# Substitutions in a nanobody against alanine acetyltransferase

The target was alanine acetyltransferase from *Dictyobacter vulcani*.

Target sequence: MNVIETDRLILRHLTTEDGAFLLALMNDPSWLQFIGDNGVRTLEDACTYIVSGPVAMYARVGFGLYLTALKEDHTPIGICGLIKRESLEDVDIGFAFLSQFWSPGYAYESASAVIAHGRQVLGLQRIVANHLTR

Starting nanobody, numbered sequentially along the chain: QVQLQESGGGLVQAGGSLRLSCAASGTIDSDYATGWYRQAPGKERELVASILFNGRTNYADSVKGRFTISRDNAKNTVYLQMNSLKPEDTAVYYCAVIDILGFPSSRRKDYWGQGTQVTVSS

In silico complex, binder last:
Amino acid sequence: MNVIETDRLILRHLTTEDGAFLLALMNDPSWLQFIGDNGVRTLEDACTYIVSGPVAMYARVGFGLYLTALKEDHTPIGICGLIKRESLEDVDIGFAFLSQFWSPGYAYESASAVIAHGRQVLGLQRIVANHLTR
Amino acid sequence: QVQLQESGGGLVQAGGSLRLSCAASGTIDSDYATGWYRQAPGKERELVASILFNGRTNYADSVKGRFTISRDNAKNTVYLQMNSLKPEDTAVYYCAVIDILGFPSSRRKDYWGQGTQVTVSS
């Protein structure tokens, strides 16, 4: 079920069938460097992350982090989407891609589409990148 | 702000039981999971058990059937009941409150206790 399509990418809901991909992504050097080590080491850990994080968020607010895949062959390359934390008022954007897919501008392409989707389809007025000290 | 205080560690003979407690100060919402981690000398810290805001639990394979995580919301306390203890369970046990998603946020914090020693003698 595709949520967003771009020129080169498809963004869809994560399911537990994506567990092996998530395990690899969360242990990729890019994830460890920019996000940190979440302690996800096994397929079971990755599936628990999917159910308790993104899937629970879809149910709670109607959006979340999406599996990002190449449109041509459906190869998963990362995740990208919107995050609503219970303790924070603003919706923020998050993404992480396997390091081998950084150069072609996929992060910019997917993030731009997620922002447009949030504004036009979900009616969100404000989307932030939550790197600010406040 | 969350502060965590572990208790209940100690020395126990193999086959015995201990119950660890993690008392939290402050509010823990649905963005967090509470868990027990352990680190034995010379080894990396590993997840032992976790419990989500909605009550779902997860266990390391090495402890399934022997350890039970539970929560008392009235006391804001999470417990780890450890039965049938083995010398291999010897470690410092840490309580932690971990952001489920892990993505960077200006207000994202993981919270860790100071640890409690569990020693299982043969």
């Amino acid at each position: 079920m595709n949520v967003i399509e771009t020129d080169r990418l498809i963004l869809r809901h994560l399911t537990t069938e994506d567990g092996a991909f998530l395990l690899a992504l969360m242990n990729d050097p890019s994830w460890l460097q920019f996000i940190g080590d979440n302690g996800v080491r096994t397929l079971e850990d990755a599936c628990t992350y999917i159910v308790s994080g993104p899937v629970a968020m879809y149910a709670r607010v109607g959006f979340g982090l999406y599996l990002t895949a190449l449109k041509e062959d459906h190869t998963p390359i990362g995740i990208c989407g919107l995050i609503k934390r219970e303790s924070l008022e603003d919706v923020d954007i998050g993404f992480a891609f396997l390091s081998q897919f950084w150069s072609p501008g996929y992060a910019y392409e997917s993030a731009s589409a997620v922002i447009a989707h949030g504004r036009q389809v979900l009616g969100l007025q404000r989307i932030v990148a939550n790197h600010l000290t406040r | 702000q969350v502060q965590l205080q572990e208790s209940g560690g100690g020395l126990v003979q193999a086959g015995g039981s201990l119950r660890l407690s993690c008392a939290a100060s402050g509010t823990i919402d649905s963005d967090y999971a509470t868990g027990w981690y352990r680190q034995a000398p010379g080894k990396e810290r590993e997840l032992v058990a976790s419990i989500l805001f909605n009550g779902r639990t997860n266990y390391a394979d090495s402890v399934k059937g022997r350890f039970t995580i539970s929560r008392d919301n009235a006391k804001n306390t999470v417990y780890l009941q450890m039965n049938s203890l083995k010398p291999e369970d010897t470690a410092v046990y840490y309580c932690a409150v971990i952001d489920i998603l892990g993505f960077p946020s200006s207000r994202r914090k993981d919270y860790w206790g100071q640890g409690t020693q569990v020693t299982v003698s043969s």

All structures and outcomes here were predicted by a structural model, and none was verified by measurement.

## D29S+D31F

This mutant replaced two CDR1 aspartates of the starting design, which had no reliable pose from which to read contacts. Computed binding went down. The mutant could not be placed reliably either, leaving the decline unexplained.

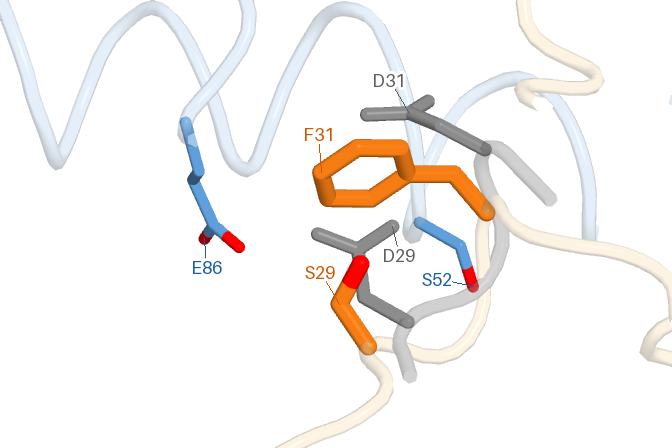
D29S+D31F near target S52 and E86, with the old binder laid onto the new pose, old side chains gray, new ones orange and target residues blue. The close-ups each come from a single predicted structure, whose polar contacts are dashed; the text counts only contacts that most of the models share.

## R56Y

In CDR2, an arginine with unknown contacts became tyrosine. Predicted affinity was essentially unchanged, and the starting design remained the incumbent. The pose was still uncertain.

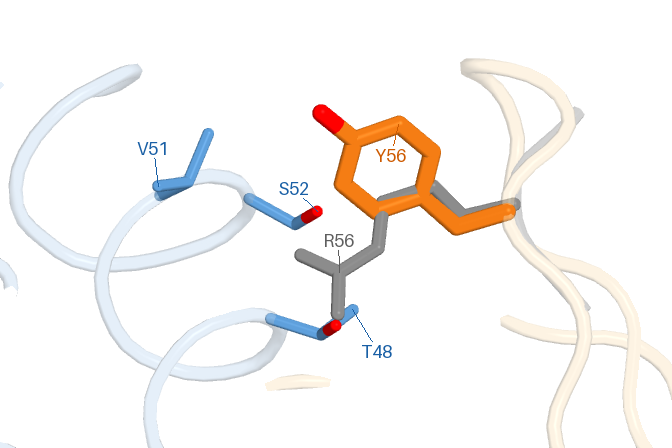
R56Y near target T48, V51 and S52, with the old binder laid onto the new pose.

## L101M+S105T

Two CDR3 residues, neither with known partners, became a flexible methionine and a branched threonine. The pair was computed to be unfavorable. No dependable pose emerged to show why.

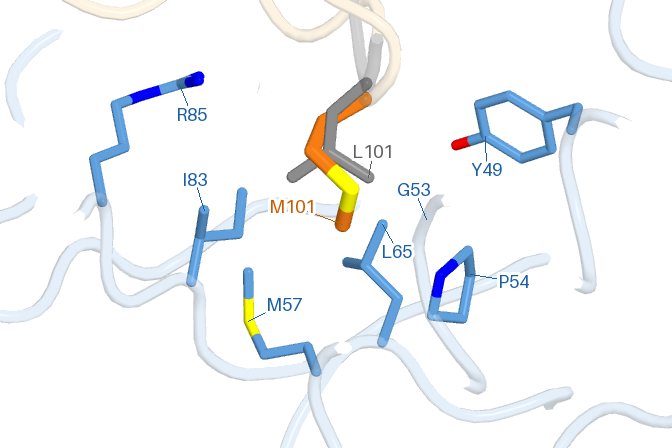
L101M among target residues including M57, L65 and I83.

## S105L

The same small, polar serine was changed on its own to hydrophobic leucine. Predicted affinity fell. With the pose unresolved, contacts offered no explanation.

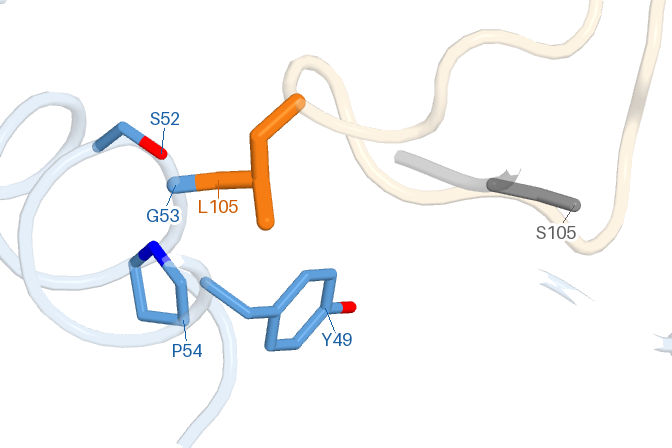
S105L near target Y49, S52, G53 and P54, with the old binder laid onto the new pose.

## A33K+L101F

A CDR1 alanine became lysine and a CDR3 leucine became phenylalanine, both at positions without defined contacts. Computed binding went up, and this mutant became the incumbent.

The interface could now be read. Binder K33 hydrogen-bonded to the backbone of target N38, while F101 rested against target G53, M57, L65 and I83. The ring probably suited this nonpolar patch, and lysine supplied a donor that alanine's side chain lacked, but their contributions could not be separated.

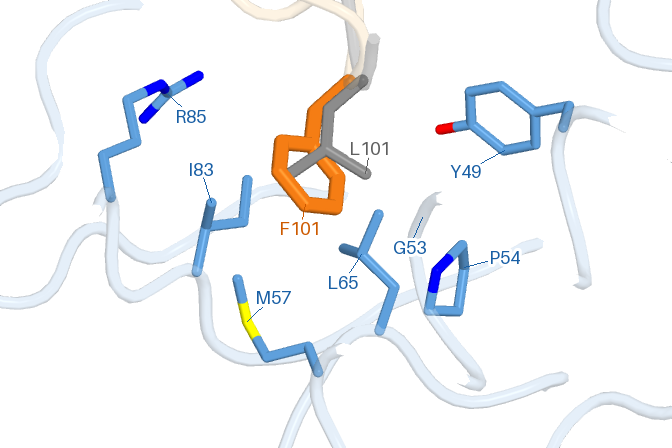
L101F among target residues including G53, M57, L65 and I83.

## P104L

CDR3 P104, which grazed target I35, became leucine. The substitution was predicted to weaken binding. The pose became uncertain, suggesting that proline's rigid ring had helped shape the loop.

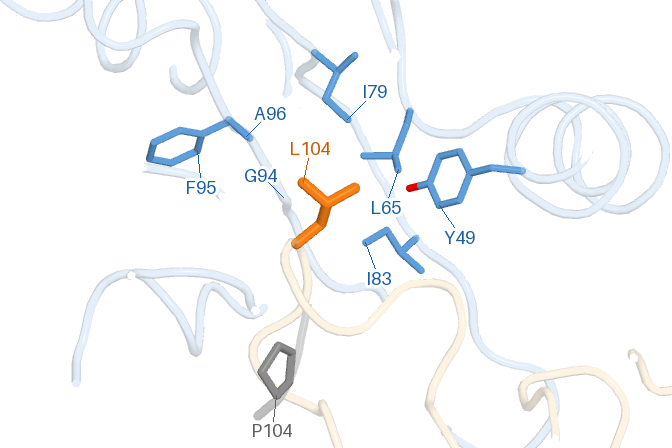
P104L laid onto the earlier pose, near target residues including L65, I79 and F95.

## R107N+R108W

Both CDR3 arginines were replaced. R107 had no consistent partner, whereas R108 hydrogen-bonded to target S87 and lay against target L88 and the like-charged R85. Predicted affinity fell. The mutant had no reliable pose, and the loss could not be assigned to either substitution.

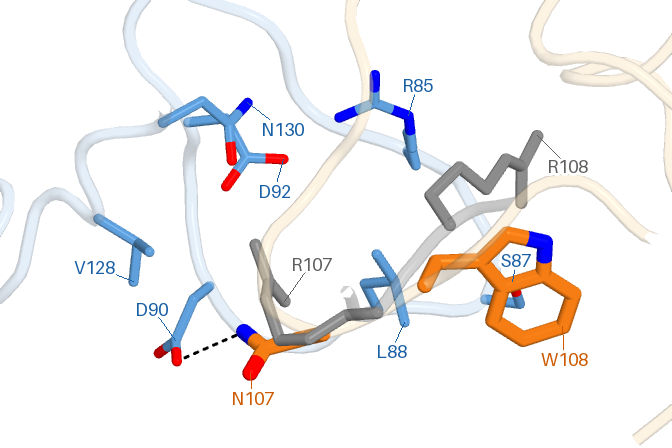
R107N+R108W near target residues including R85, S87, L88 and D92.

## L52F

CDR2 L52, in marginal contact with target T48 and S52, became phenylalanine. Computed binding went up sharply, and L52F joined A33K+L101F in the incumbent.

The ring settled against both of these helix residues, probably covering a surface that leucine had only just reached. Elsewhere, binder D29, F101 and R107 gained contact with target E86, P54 and L88, respectively.

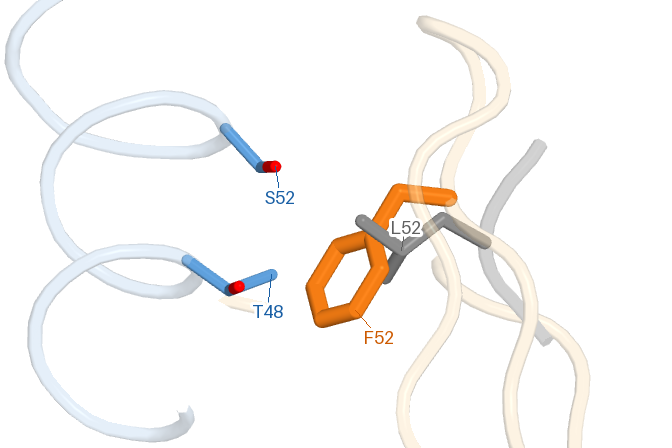
L52F beside target T48 and S52.

## S105D

Aspartate replaced binder S105, which now lightly brushed target D92 and N130. The change was computed to be unfavorable.

The new carboxylate sat near that of target D92, and binder F103 traded contact with target W31 for H131. Repulsion may have contributed, although neutral leucine had also lost earlier, so the position may simply have preferred a small side chain.

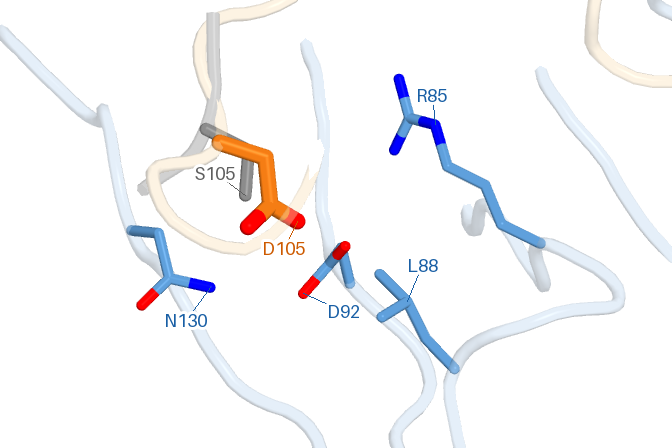
S105D near target R85, L88, D92 and N130.

## R107M

In the incumbent, R107 lay along target L88 and formed a salt bridge with target D92. When it became methionine, computed binding went down.

M107 kept the L88 contact but could not pair with the aspartate. That loss apparently outweighed new contacts from binder L47 to target G39 and from S105 to target N130.

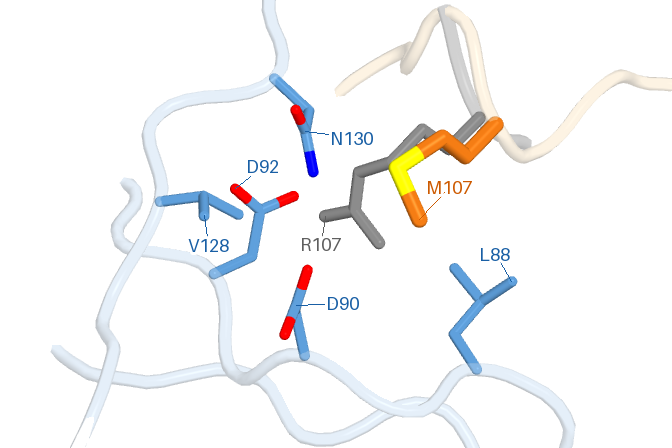
R107M near target residues including L88, D90 and D92.

## D29L

Leucine replaced CDR1 D29, which sat against the like-charged target E86 and hydrogen-bonded to the side chain and backbone of target S87. Predicted affinity fell steeply.

L29 found no lasting partner, and the pose shifted, bringing binder F52 against target D37, N38 and G39. Binder S30 lost its hydrogen bonds to target E86, and D31 its salt bridge to target R60. A polar residue here probably helped hold CDR1 against the target loop despite the nearby negative charge.

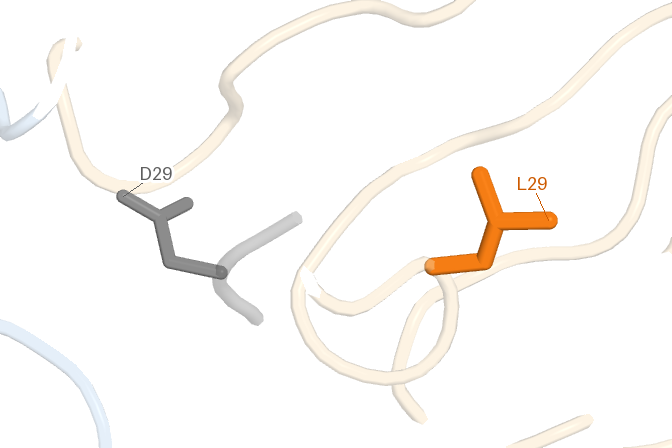
D29L with the old binder laid onto the new pose and no target residue close enough to draw.

## F52A

Binder F52, resting on target T48 and S52, was cut back to alanine. This was predicted to weaken binding greatly. No dependable pose remained. Together with the leucine result, this suggested that the helix face needed a large side chain to cover it.

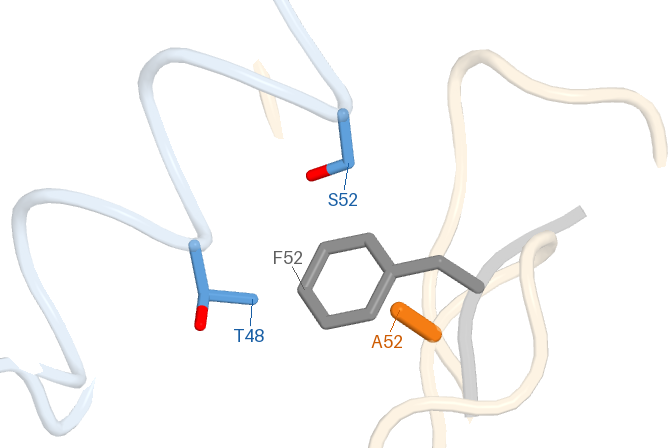
F52A beside target T48 and S52.

## D29W+I100F

Aromatic residues replaced binder D29, the partner of target E86 and S87, and CDR3 I100, which leaned on target Y49. Computed binding went down.

F100 touched target Y49 and G53, and its backbone hydrogen-bonded to target N38, but W29 made no stable contact. As with D29L, the pose moved, and binder S30 and D31 lost their bonds to target E86 and R60. The resemblance pointed toward position 29, although I100F was not tested alone.

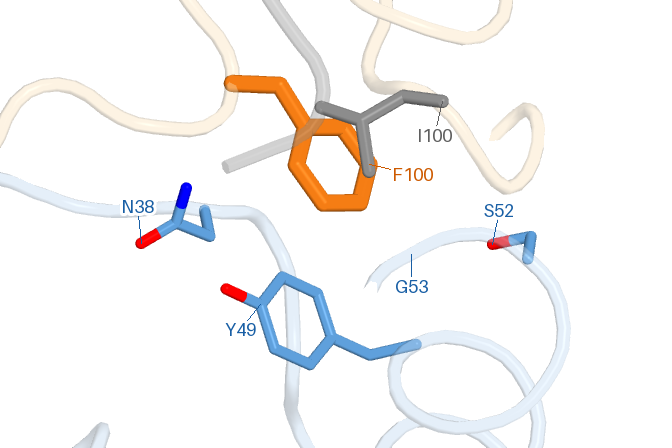
I100F near target N38, Y49, S52 and G53.

## K33T+S105N

This mutant changed binder K33, by now only skimming target N38, and S105, loosely touching target D92 and N130. The pair was computed to be strongly unfavorable.

T33 had no steady partner, while the N105 backbone hydrogen-bonded to target N130. Other CDR3 residues gained hydrogen bonds to target Y49 and R85, but D29 lost its bonds to target S87 and D31 its contact with target R85. A looser CDR1 may have contributed, though neither substitution could be singled out.

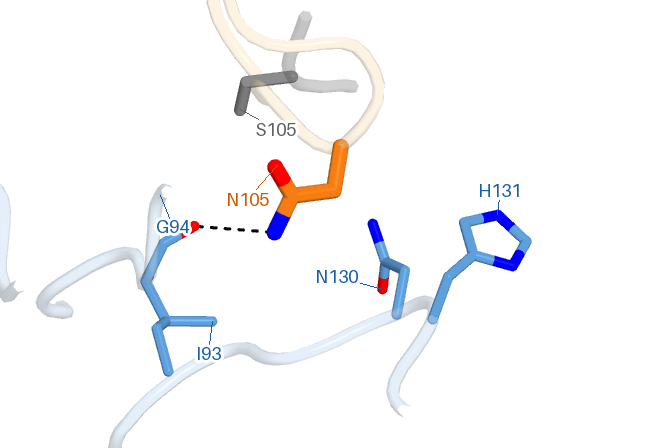
S105N near target I93, G94, N130 and H131, with the old binder laid onto the new pose.

## R107Y

Tyrosine replaced the binder arginine that touched target L88 and paired with target D92. Predicted affinity fell a long way.

Like methionine, tyrosine preserved the L88 contact without the salt bridge, again suggesting that the positive charge mattered. Binder F103 reached target H131, but D29 lost its hydrogen bonds to target S87, and the S30 backbone its bond to target E86.

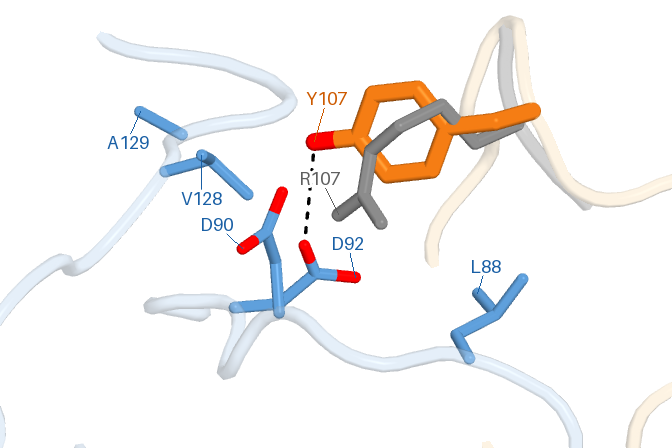
R107Y near target residues including L88, D92 and V128.

## I100R

Binder I100, lying against target Y49, became arginine. Computed binding went down sharply.

R100 hydrogen-bonded to the backbone of target S52 instead. Binder D31 gained contacts with target E86 and S87 but lost its salt bridge to target R60, and F52 lost touch with target T48. The long, charged side chain probably fitted poorly beside the target tyrosine and disturbed the neighboring loops.

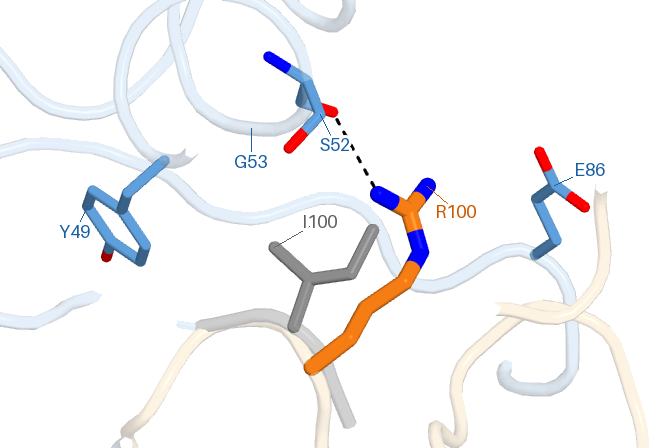
I100R near target Y49, S52, G53 and E86.

## R108K

Lysine replaced binder R108, which hydrogen-bonded to target S87 and pressed against the positively charged target R85. Predicted affinity rose, and the substitution was carried into the incumbent.

K108 only grazed target I35. The backbone of binder F101 switched its hydrogen bond from target Y49 to R85, the I100 backbone took up Y49, and framework L47 met target G39. Withdrawing a like charge may have freed target R85 for better partners. Binder D29 lost its hydrogen bonds to target S87, so those were apparently dispensable in this arrangement.

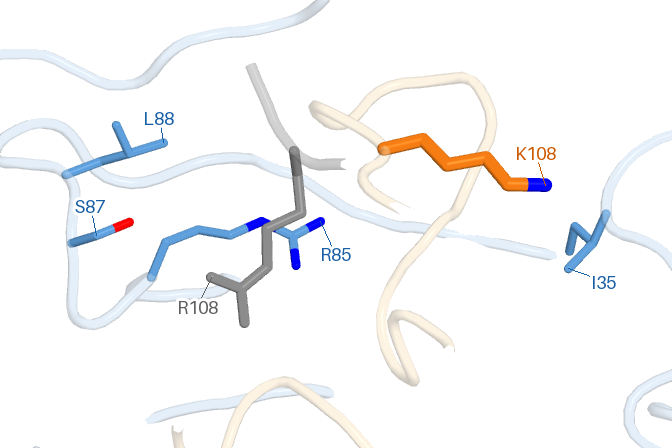
R108K with target I35, R85, S87 and L88.

## A33K+L52F+L101F+R108K

The best design combined these four substitutions. Its predicted affinity was far above that of the start, and its interface was modelled with confidence.

Final sequence: QVQLQESGGGLVQAGGSLRLSCAASGTIDSDYKTGWYRQAPGKERELVASIFFNGRTNYADSVKGRFTISRDNAKNTVYLQMNSLKPEDTAVYYCAVIDIFGFPSSRKKDYWGQGTQVTVSS

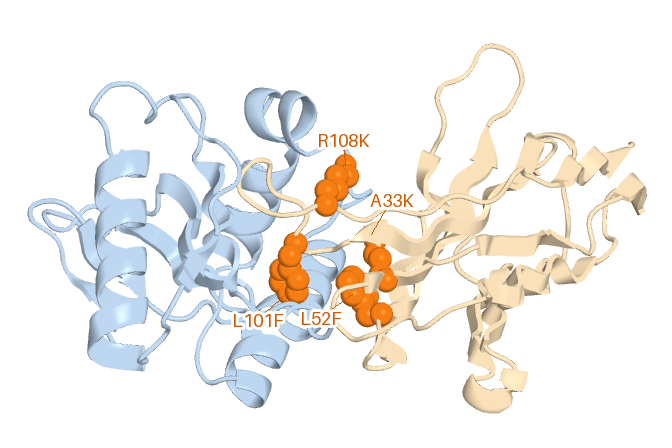
The final complex, with the target pale blue, the binder pale orange and side chains that differ from the start as orange spheres.

## What the predictions favored

The predictions favored aromatic residues on the target's uncharged surfaces: binder F52 against target T48, Y49 and S52, and F101 against target G53, M57, L65 and I83. F101 was tested only alongside K33, which reached the target N38 backbone. Binder F103, never varied, occupied a hydrophobic patch including target W31, I35, I79 and F95.

Around this core, they favored complementary charges. Binder R107 paired with target D92, while the untested D31, D99 and K64 paired with target R60, R85 and E44, respectively. They also preferred polar aspartate at binder position 29, nonpolar isoleucine at 100, proline at 104, small serine at 105 and lysine over arginine at 108.

The binder changes they disfavored were a hydrophobic residue at 29, a small one at 52, arginine at 100, leucine at 104, a larger or acidic residue at 105 and loss of the positive charge at 107.